# Nanobody design against Xenopus thioredoxin

Target, Xenopus thioredoxin: MNQVNDCDELDCVLKKSGRKLVVVALSSKRCGYCKLTTPYLESLIQHMPDVVFIKADVSESQELLEKFKCTGLPAFHFFHNNNRVYFFQGANTEFLGKKIQELRRLCN

Starting nanobody (both chains numbered sequentially): QVQLQESGGGLVQPGGSLRLSCAASGSTFSLDYMGWYRQDPGKGRELVALIIENGTTMYAGSVKGRFTISRDNAKNTVYLEMSSLKPEDTAVYYCNAEDWSPGRIPKEFWGQGTQVTVSS

Backbone model:
């Protein structure tokens, strides 16, 4: 899974993603629940070439924290055509998987 | 508790139009997400259109250009304007809404559904 460390890297990936759904997983080195959700997202990558998965580590980047107004982890921001189309916070892989499937179908 | 009430379904000929409405009661605040799903017999529900509080919308490819979702936050009501209806649009249409709270998954609300039938 590609990682971005600042807003410029994030913006570059968003611009290059075309019409694909982009799932931005906010994480940190201290996020215990991210140890569950990150491997889950990585397991989806080879089966979902139409979705772009990004890890954004907010532990060392104040600008990413501020951009996403992050209040807790893990958090998931969903983009389509450079617009955020969905957001939620929490470590629920069943809900996360359901929402990825629903939203990716709207991007095609 | 929030309750969702759909209306506006019915029988229409191909090429016709319908306007679905979904009113949320029991809430004094705007819901963060409202959407329309549809379900054919024997299949799962599929997301057709969504609108979030800031007005951003998305549509399923099969309805893009024919359906328009909109919301009236003062009335907590979402609308689906359907035009150029096709027999394949025949389904039960469900209103869905979500309240997004920090630190937990969204709290979901569902209507009971309204039938749309497109047949000559």
């Amino acid at each position: 899974m590609n990682q971005v460390n600042d807003c410029d890297e994030l913006d570059c990936v968003l611009k290059k993603s075309g019409r694909k759904l982009v799932v931005v997983a906010l994480s940190s080195k201290r996020c215990g629940y991210c140890k569950l959700t990150t491997p889950y997202l990585e397991s989806l990558i080879q089966h979902m070439p139409d979705v772009v998965f990004i890890k954004a580590d907010v532990s060392e980047s104040q600008e990413l924290l501020e951009k996403f107004k992050c209040t807790g982890l893990p958090a998931f921001h969903f983009f389509h055509n450079n617009n955020r189309v969905y957001f939620f916070q929490g470590a629920n892989t069943e809900f996360l998987g359901k929402k990825i499937q629903e939203l990716r179908r709207l991007c095609n | 508790q929030v309750q969702l009430q759909e209306s506006g379904g019915g029988l229409v000929q191909p090429g016709g139009s319908l306007r679905l409405s979904c009113a949320a009661s029991g809430s004094t605040f705007s819901l963060d997400y409202m959407g329309w799903y549809r379900q054919d017999p024997g299949k799962g529900r599929e997301l057709v259109a969504l609108i979030i509080e800031n007005g951003t919308t998305m549509y399923a490819g099969s309805v893009k250009g024919r359906f328009t979702i909109s919301r009236d936050n003062a009335k907590n009501t979402v609308y689906l304007e359907m035009s150029s209806l096709k027999p394949e649009d025949t389904a039960v249409y469900y209103c869905n809404a979500e309240d997004w709270s920090p630190g937990r998954i969204p709290k979901e609300f569902w209507g009971q559904g309204t039938q749309v039938t497109v047949s000559s």

The structures and outcomes described here were computed by a prediction model, and binding was never measured.

## Trial 1: Tyr33→Glu

In the starting design, which served as the baseline, Tyr33 of the nanobody's CDR1 packed against Tyr86 on a target strand. Replacing it with glutamate reduced predicted binding, and the model could not place the nanobody with confidence. Exchanging a broad aromatic ring for a short, charged side chain probably removed useful packing. The edit was dropped.

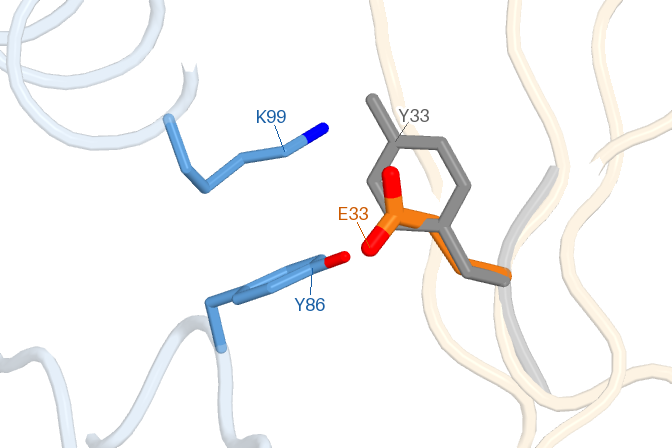
Close-up of Tyr33→Glu laid onto the earlier design's pose, with the old side chain in gray, the new one in orange, and target Tyr86 and Lys99 in blue. Each close-up shows one of several predicted models, with close polar atoms joined by dashes; only those that persist from model to model count as bonds in the text.

## Trial 2: Gly103→Ala

Gly103 in CDR3 only grazed the target's Gln89. With alanine there, predicted binding was essentially unchanged, and the baseline stood. Alanine remained just as peripheral, suggesting that a methyl group had little to do here. Elsewhere, binder Met58 reached target Cys107 and binder Ile105 formed a backbone hydrogen bond with Gln89, without evident benefit.

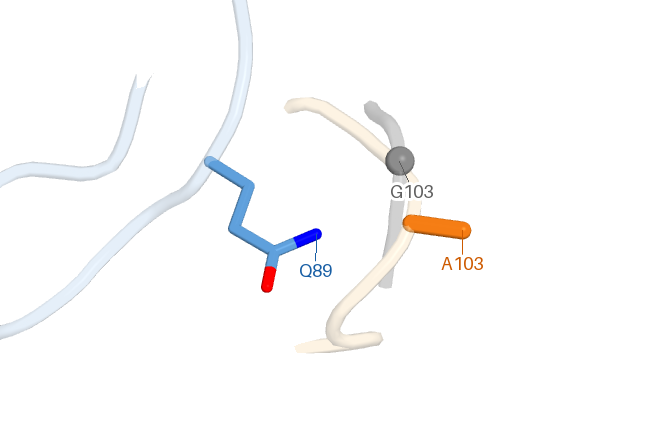
Gly103→Ala, shown with target Gln89.

## Trial 3: Leu50→Phe and Gly103→Ser

Leu50 in CDR2 lay against Leu106 on a target helix, while Gly103 in CDR3 skimmed target Gln89. The double variant came out behind in the prediction and was discarded. No reliable binding pose emerged. Phenylalanine may have been too bulky for the leucine-to-leucine contact, although its effect could not be separated from that of the serine.

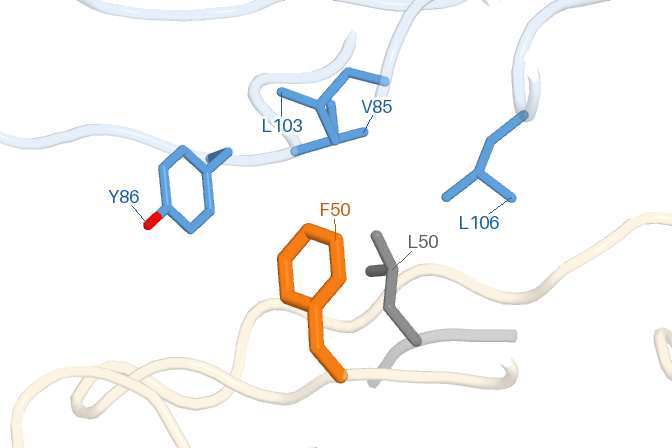
Leu50→Phe, shown with target Val85, Tyr86, Leu103 and Leu106.

## Trial 4: Tyr33→Ile

This edit put a branched hydrophobic residue in place of the CDR1 ring that rested on target Tyr86. Computed binding went down, the modelled pose became uncertain, and Tyr33 was retained. Hydrophobicity alone appeared insufficient, perhaps because isoleucine lacks the reach and flat face of tyrosine.

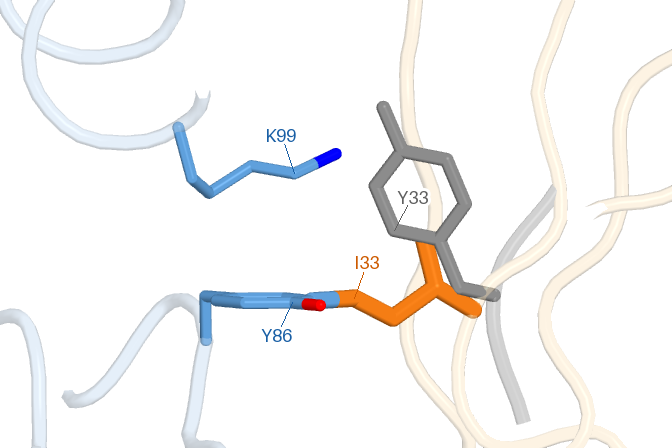
Tyr33→Ile, shown with target Tyr86 and Lys99.

## Trial 5: Pro106→Met

The nanobody's Pro106, in CDR3, sat against the target's aromatic Phe88 and Phe95. The methionine variant was expected to be a weaker binder and was set aside. It could not be positioned reliably on the target. Proline both restrains the backbone and offers a compact ring for aromatic packing, and flexible methionine may have sacrificed either advantage.

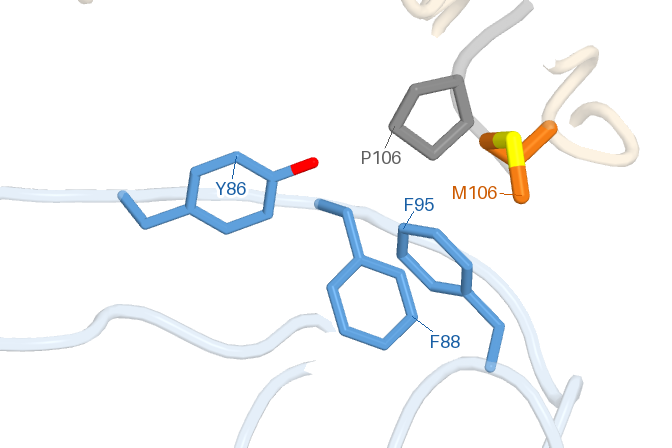
Pro106→Met, shown with target Tyr86, Phe88 and Phe95.

## Trial 6: Leu50→Arg and Tyr59→Glu

Both CDR2 residues bordered target Leu106, with Leu50 packed against it and Tyr59 only brushing it. Predicted affinity was lower for the pair, and neither edit was kept. The model found no convincing arrangement of the complex. Placing charges beside a hydrophobic patch was a plausible cause, since burying a charge costs it its hydration, but the contribution of each edit was unresolved.

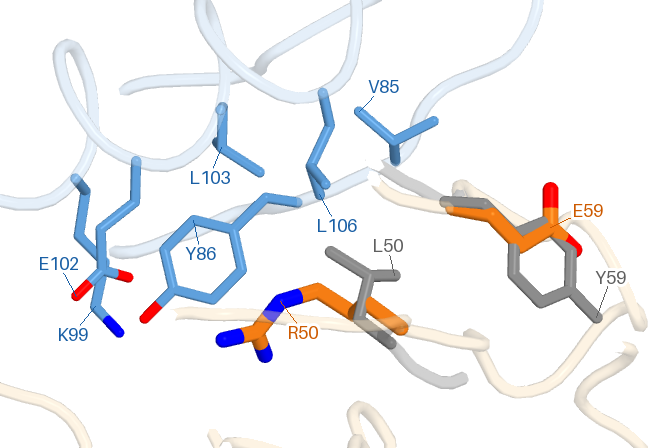
Leu50→Arg and Tyr59→Glu, shown with target Val85, Tyr86, Lys99, Glu102, Leu103 and Leu106.

## Trial 7: Met58→Leu and Arg104→Lys

Met58 in CDR2 spanned the target's His80, Val85 and Leu106, whereas Arg104 in CDR3 made only glancing contact with target Gln89. Together these conservative edits reduced predicted binding, so the baseline was unchanged. The pose was again uncertain. Branched leucine may have been less able than methionine to reach across strand and helix, though the lysine could also have contributed.

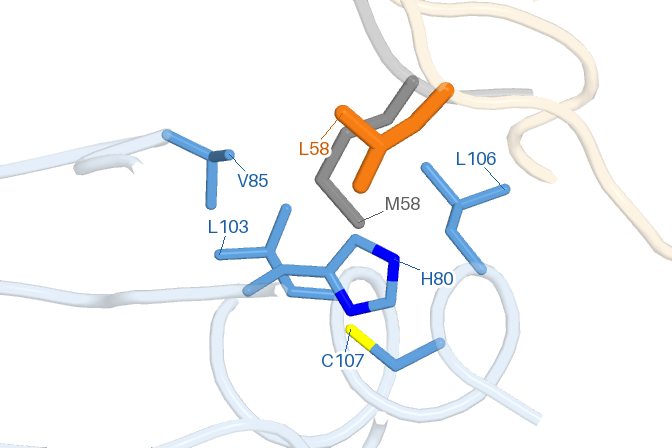
Met58→Leu, shown with target His80, Val85, Leu103, Leu106 and Cys107.

## Trial 8: Glu108→Trp

Glu108 in CDR3 formed a salt bridge with Lys98 on a target helix. With tryptophan in its place, computed binding went down and the edit was rejected. The variant had no dependable pose. A large neutral ring cannot form that salt bridge, and it was probably a poor match for this lysine-bearing surface.

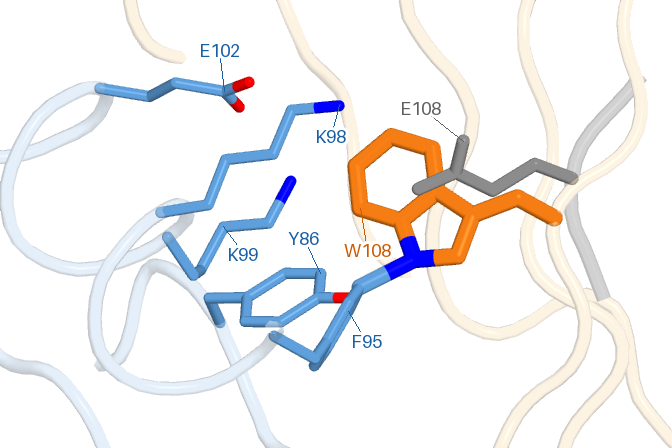
Glu108→Trp, shown with target Tyr86, Phe95, Lys98, Lys99 and Glu102.

## Trial 9: Thr56→Ile

Thr56 in CDR2 lightly touched Arg84 and Val85 on a target strand. The isoleucine variant came out far ahead in the prediction and became the baseline. Ile56 packed against the target's Asn83. Isoleucine keeps threonine's branched shape but is longer and nonpolar, which probably turned a marginal contact into a close fit.

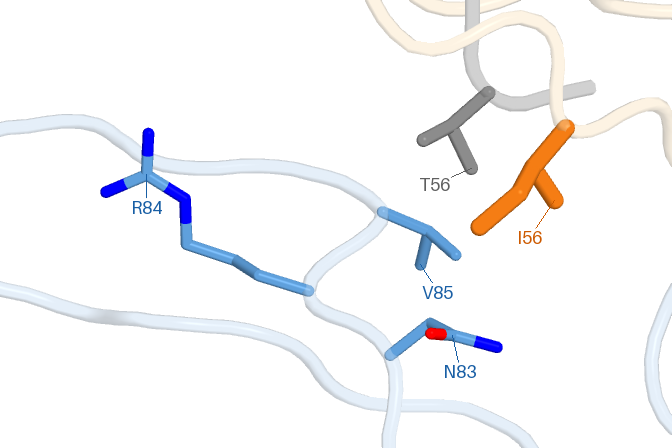
Thr56→Ile, shown with target Asn83, Arg84 and Val85.

## Trial 10: Tyr33→Glu

The glutamate edit was repeated on the baseline carrying Ile56, where Tyr33 still leaned on target Tyr86. Predicted affinity was much lower, and the tyrosine stayed. As before, the nanobody could not be placed with confidence. The added CDR2 contact apparently could not make up for losing the CDR1 ring.

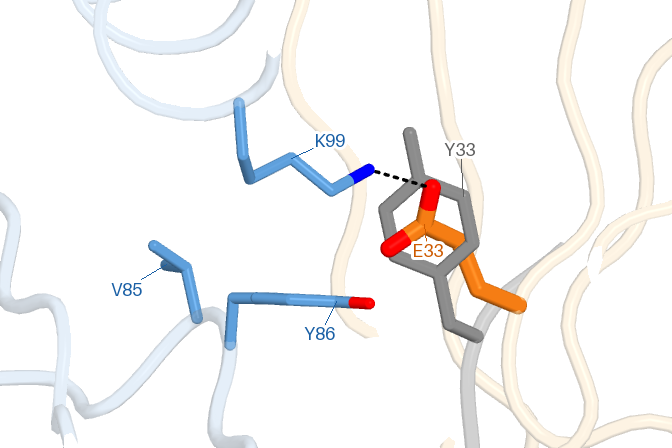
Tyr33→Glu, shown with target Val85, Tyr86 and Lys99.

## Trial 11: Gly103→Gln

Glutamine, a longer polar residue, replaced the CDR3 glycine at the fringe of target Gln89. Predicted binding was reduced, and the edit was not adopted. Gln103 itself still only grazed Gln89, while the backbone of binder Pro102 gained a hydrogen bond to that residue. These contacts did not explain the decline.

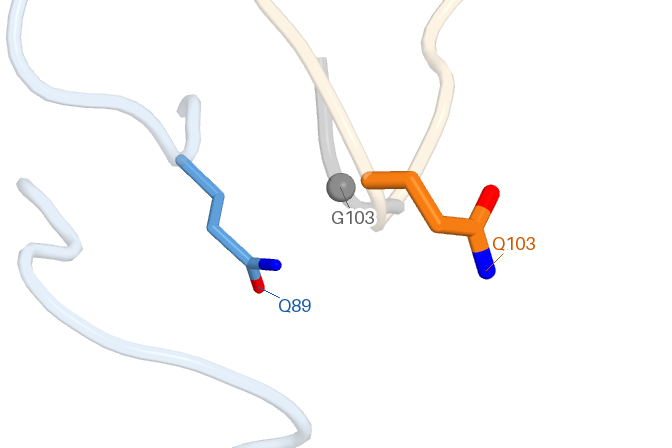
Gly103→Gln, shown with target Gln89.

## Trial 12: Tyr59→Leu

Tyr59 in CDR2 had only slight contact with target Leu106. The leucine variant came out behind in the prediction and was dropped. Leu59 engaged Leu106 no more closely, and the salt bridge from binder Glu108 to target Lys98 disappeared. That distant loss suggested an indirect effect on how the nanobody sat on the target.

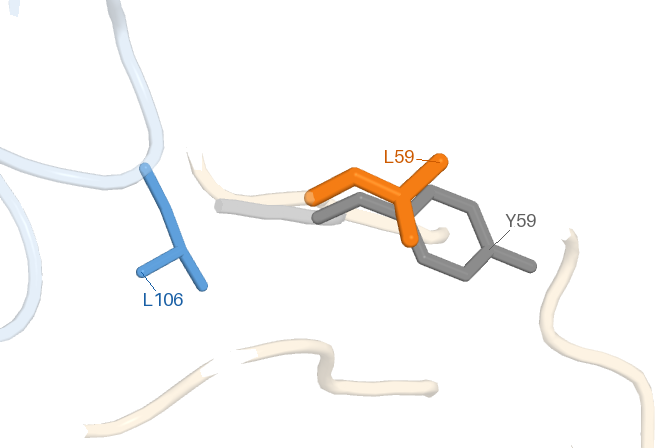
Tyr59→Leu, shown with target Leu106.

## Trial 13: Tyr59→Val

The same tyrosine, at the margin of target Leu106, was next shortened to valine. This variant was expected to be a weaker binder, leaving the baseline in place. Val59 kept the faint contact, and nothing else at the interface changed to account for the result. Tyr59 may have mattered more for supporting the nanobody's own structure than for touching the target.

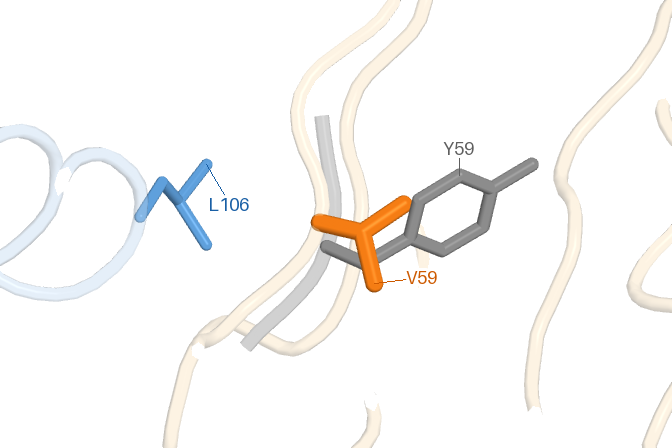
Tyr59→Val, shown with target Leu106.

## Trial 14: Tyr33→Leu

Leucine was substituted for the CDR1 tyrosine that packed against target Tyr86. Computed binding went down, and the edit was discarded. Leu33 still contacted Tyr86, but binder Trp100 lost its packing with target Phe87, and binder Glu108 lost its salt bridge to target Lys98. Taken with the glutamate and isoleucine variants, this suggested that the aromatic ring both contacted the target and helped position CDR3.

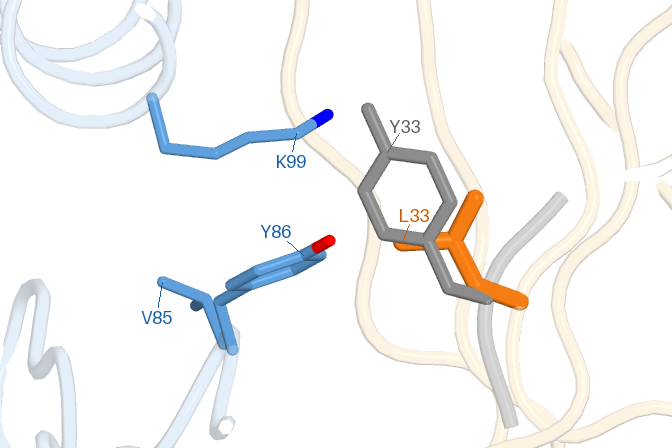
Tyr33→Leu, shown with target Val85, Tyr86 and Lys99.

## Trial 15: Glu98→Thr

The nanobody's Glu98, in CDR3, packed against and hydrogen-bonded to target Tyr86, and formed a salt bridge with target Lys99. Predicted affinity was lower with threonine, which was not kept. Thr98 preserved the packing but neither polar interaction, and binder Ile105 lost contact with target Phe88. Threonine may have given up the glutamate's interactions without allowing a compensating fit.

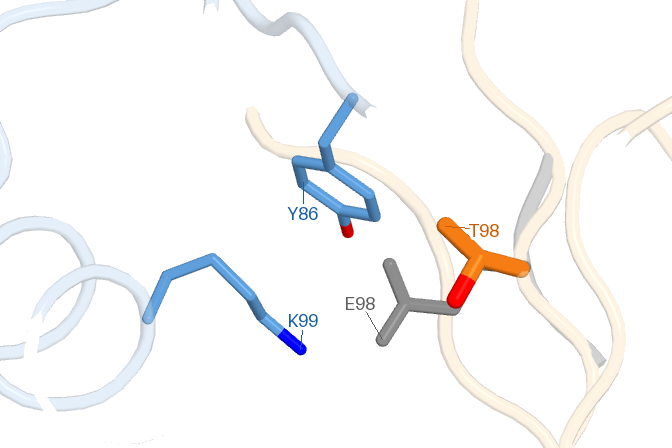
Glu98→Thr, shown with target Tyr86 and Lys99.

## Trial 16: Phe29→Gly and Glu98→Ala

Phe29 in CDR1 had no consistent contact with the target, while Glu98 in CDR3 engaged target Tyr86 and Lys99 as before. Predicted binding was greatly improved, and both edits joined Ile56 in the baseline.

Gly29 remained out of contact, and Ala98 kept only the packing against Tyr86. The rest of CDR3 rearranged its contacts. Trp100 gained target Arg84 and Val85, and Glu108 hydrogen-bonded to target Tyr86 while giving up its salt bridge to target Lys98. Binder Ile105 left target Phe88 and Phe95. Alanine, being smaller than threonine, may have let the loop settle differently, or Gly29 may have acted indirectly through CDR1. Neither edit was tested alone, so the gain belonged to the pair.

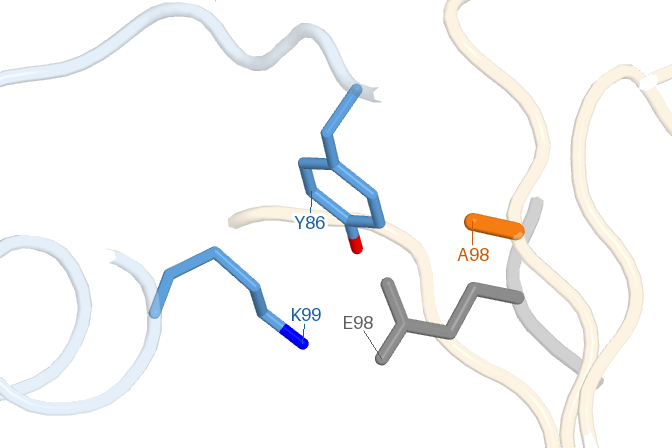
Glu98→Ala, shown with target Tyr86 and Lys99.

## Trial 17: Tyr33→Leu and Leu50→Val

Tyr33 in CDR1 rested on target Tyr86, and Leu50 in CDR2 on target Leu106. Computed binding went down sharply with the two smaller residues, and both edits were rejected. Each still packed against its partner, but binder Met58 lost a contact with target Cys107. Shrinking both side chains probably loosened the fit. Leu33 had already been unfavorable on an earlier baseline, so the valine's share was uncertain.

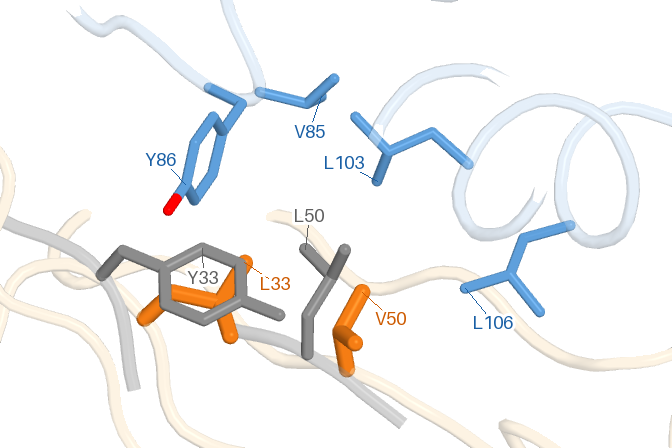
Tyr33→Leu and Leu50→Val, shown with target Val85, Tyr86, Leu103 and Leu106.

## Trial 18: Gly103→Arg

Gly103 in CDR3 still lay at the edge of the interface, just brushing target Gln89. The arginine variant came out ahead in the prediction and became the baseline. Arg103 made the same slight contact and added no others, so the contacts did not explain the gain. Alanine had been neutral and glutamine unfavorable on earlier baselines, which argued against a simple preference for size. The positive charge or the altered CDR3 setting may have mattered.

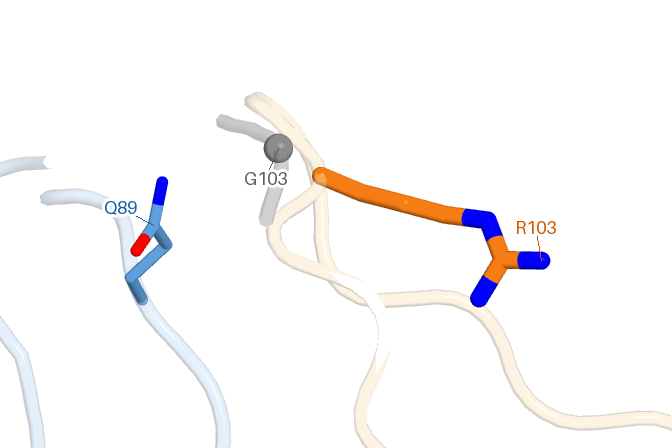
Gly103→Arg, shown with target Gln89.

## Trial 19: Arg104→Phe and Ile105→Gly

In CDR3, Arg104 skimmed the target's Gln89 and Gly90, and Ile105 no longer had a persistent target contact. The double variant was expected to be a much weaker binder and was not carried forward.

Phe104 made no lasting contact, Gly105 grazed target Gln89, and binder Trp100 gained packing against Gln89. Three contacts were lost: binder Leu50 with target Leu106, binder Met58 with target Cys107, and binder Ala98 with target Tyr86. The pair probably changed the shape or flexibility of CDR3 enough to shift the whole nanobody, although neither edit could be singled out.

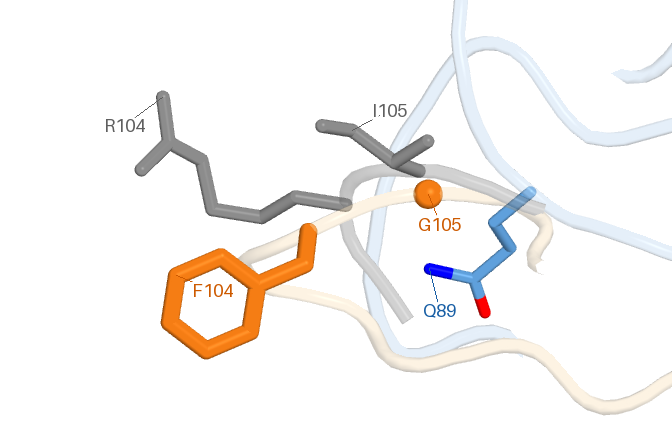
Arg104→Phe and Ile105→Gly, shown with target Gln89.

## The final design

The best design overall carried Phe29→Gly, Thr56→Ile, Glu98→Ala and Gly103→Arg. Its predicted binding was much improved over the start, and its interface was modelled with confidence.

Final sequence: QVQLQESGGGLVQPGGSLRLSCAASGSTGSLDYMGWYRQDPGKGRELVALIIENGITMYAGSVKGRFTISRDNAKNTVYLEMSSLKPEDTAVYYCNAADWSPRRIPKEFWGQGTQVTVSS

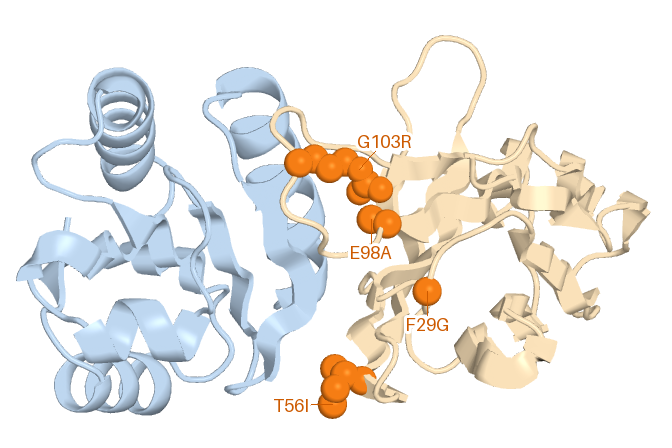
The whole final complex, with the target in pale blue, the nanobody in pale orange, and side chains that differ from the start as orange spheres.

## What the predictions favor on this target

The predictions favored close packing along the target strand from Asn83 to Phe88. Target Tyr86 was central, meeting binder Tyr33, Ala98 and Trp100, with the tryptophan also covering target Arg84, Val85 and Phe87. Tyrosine at binder position 33 outperformed every replacement tried. In CDR2, Ile52 met target Val85, and nonpolar Ile56 against target Asn83 gave the largest predicted gain from a single edit.

The target's helical surface favored hydrophobic side chains with well-placed polar partners. Binder Leu47, Leu50 and Met58 surrounded target Leu106, and compact binder Pro106 lay against target Phe88, Asn92 and Phe95. Framework Tyr37 hydrogen-bonded to target Lys99 and Glu102. Acidic binder Glu108 ended with a salt bridge to target Lys99 and a hydrogen bond to target Tyr86. Framework Lys64 remained near the like-charged target Arg19, a possible repulsion that went untested.

At binder position 98, the predictions favored alanine when accompanied by Gly29, but disfavored threonine alone. They also favored Arg103, for reasons the contacts did not reveal. They argued against replacing the nanobody's Tyr33, Tyr59, Pro106 or Glu108 with the residues tried. Changes at Leu50, Met58, Arg104 and Ile105 were also disfavored, though only in paired edits, so residues with little target contact should not be assumed free to change.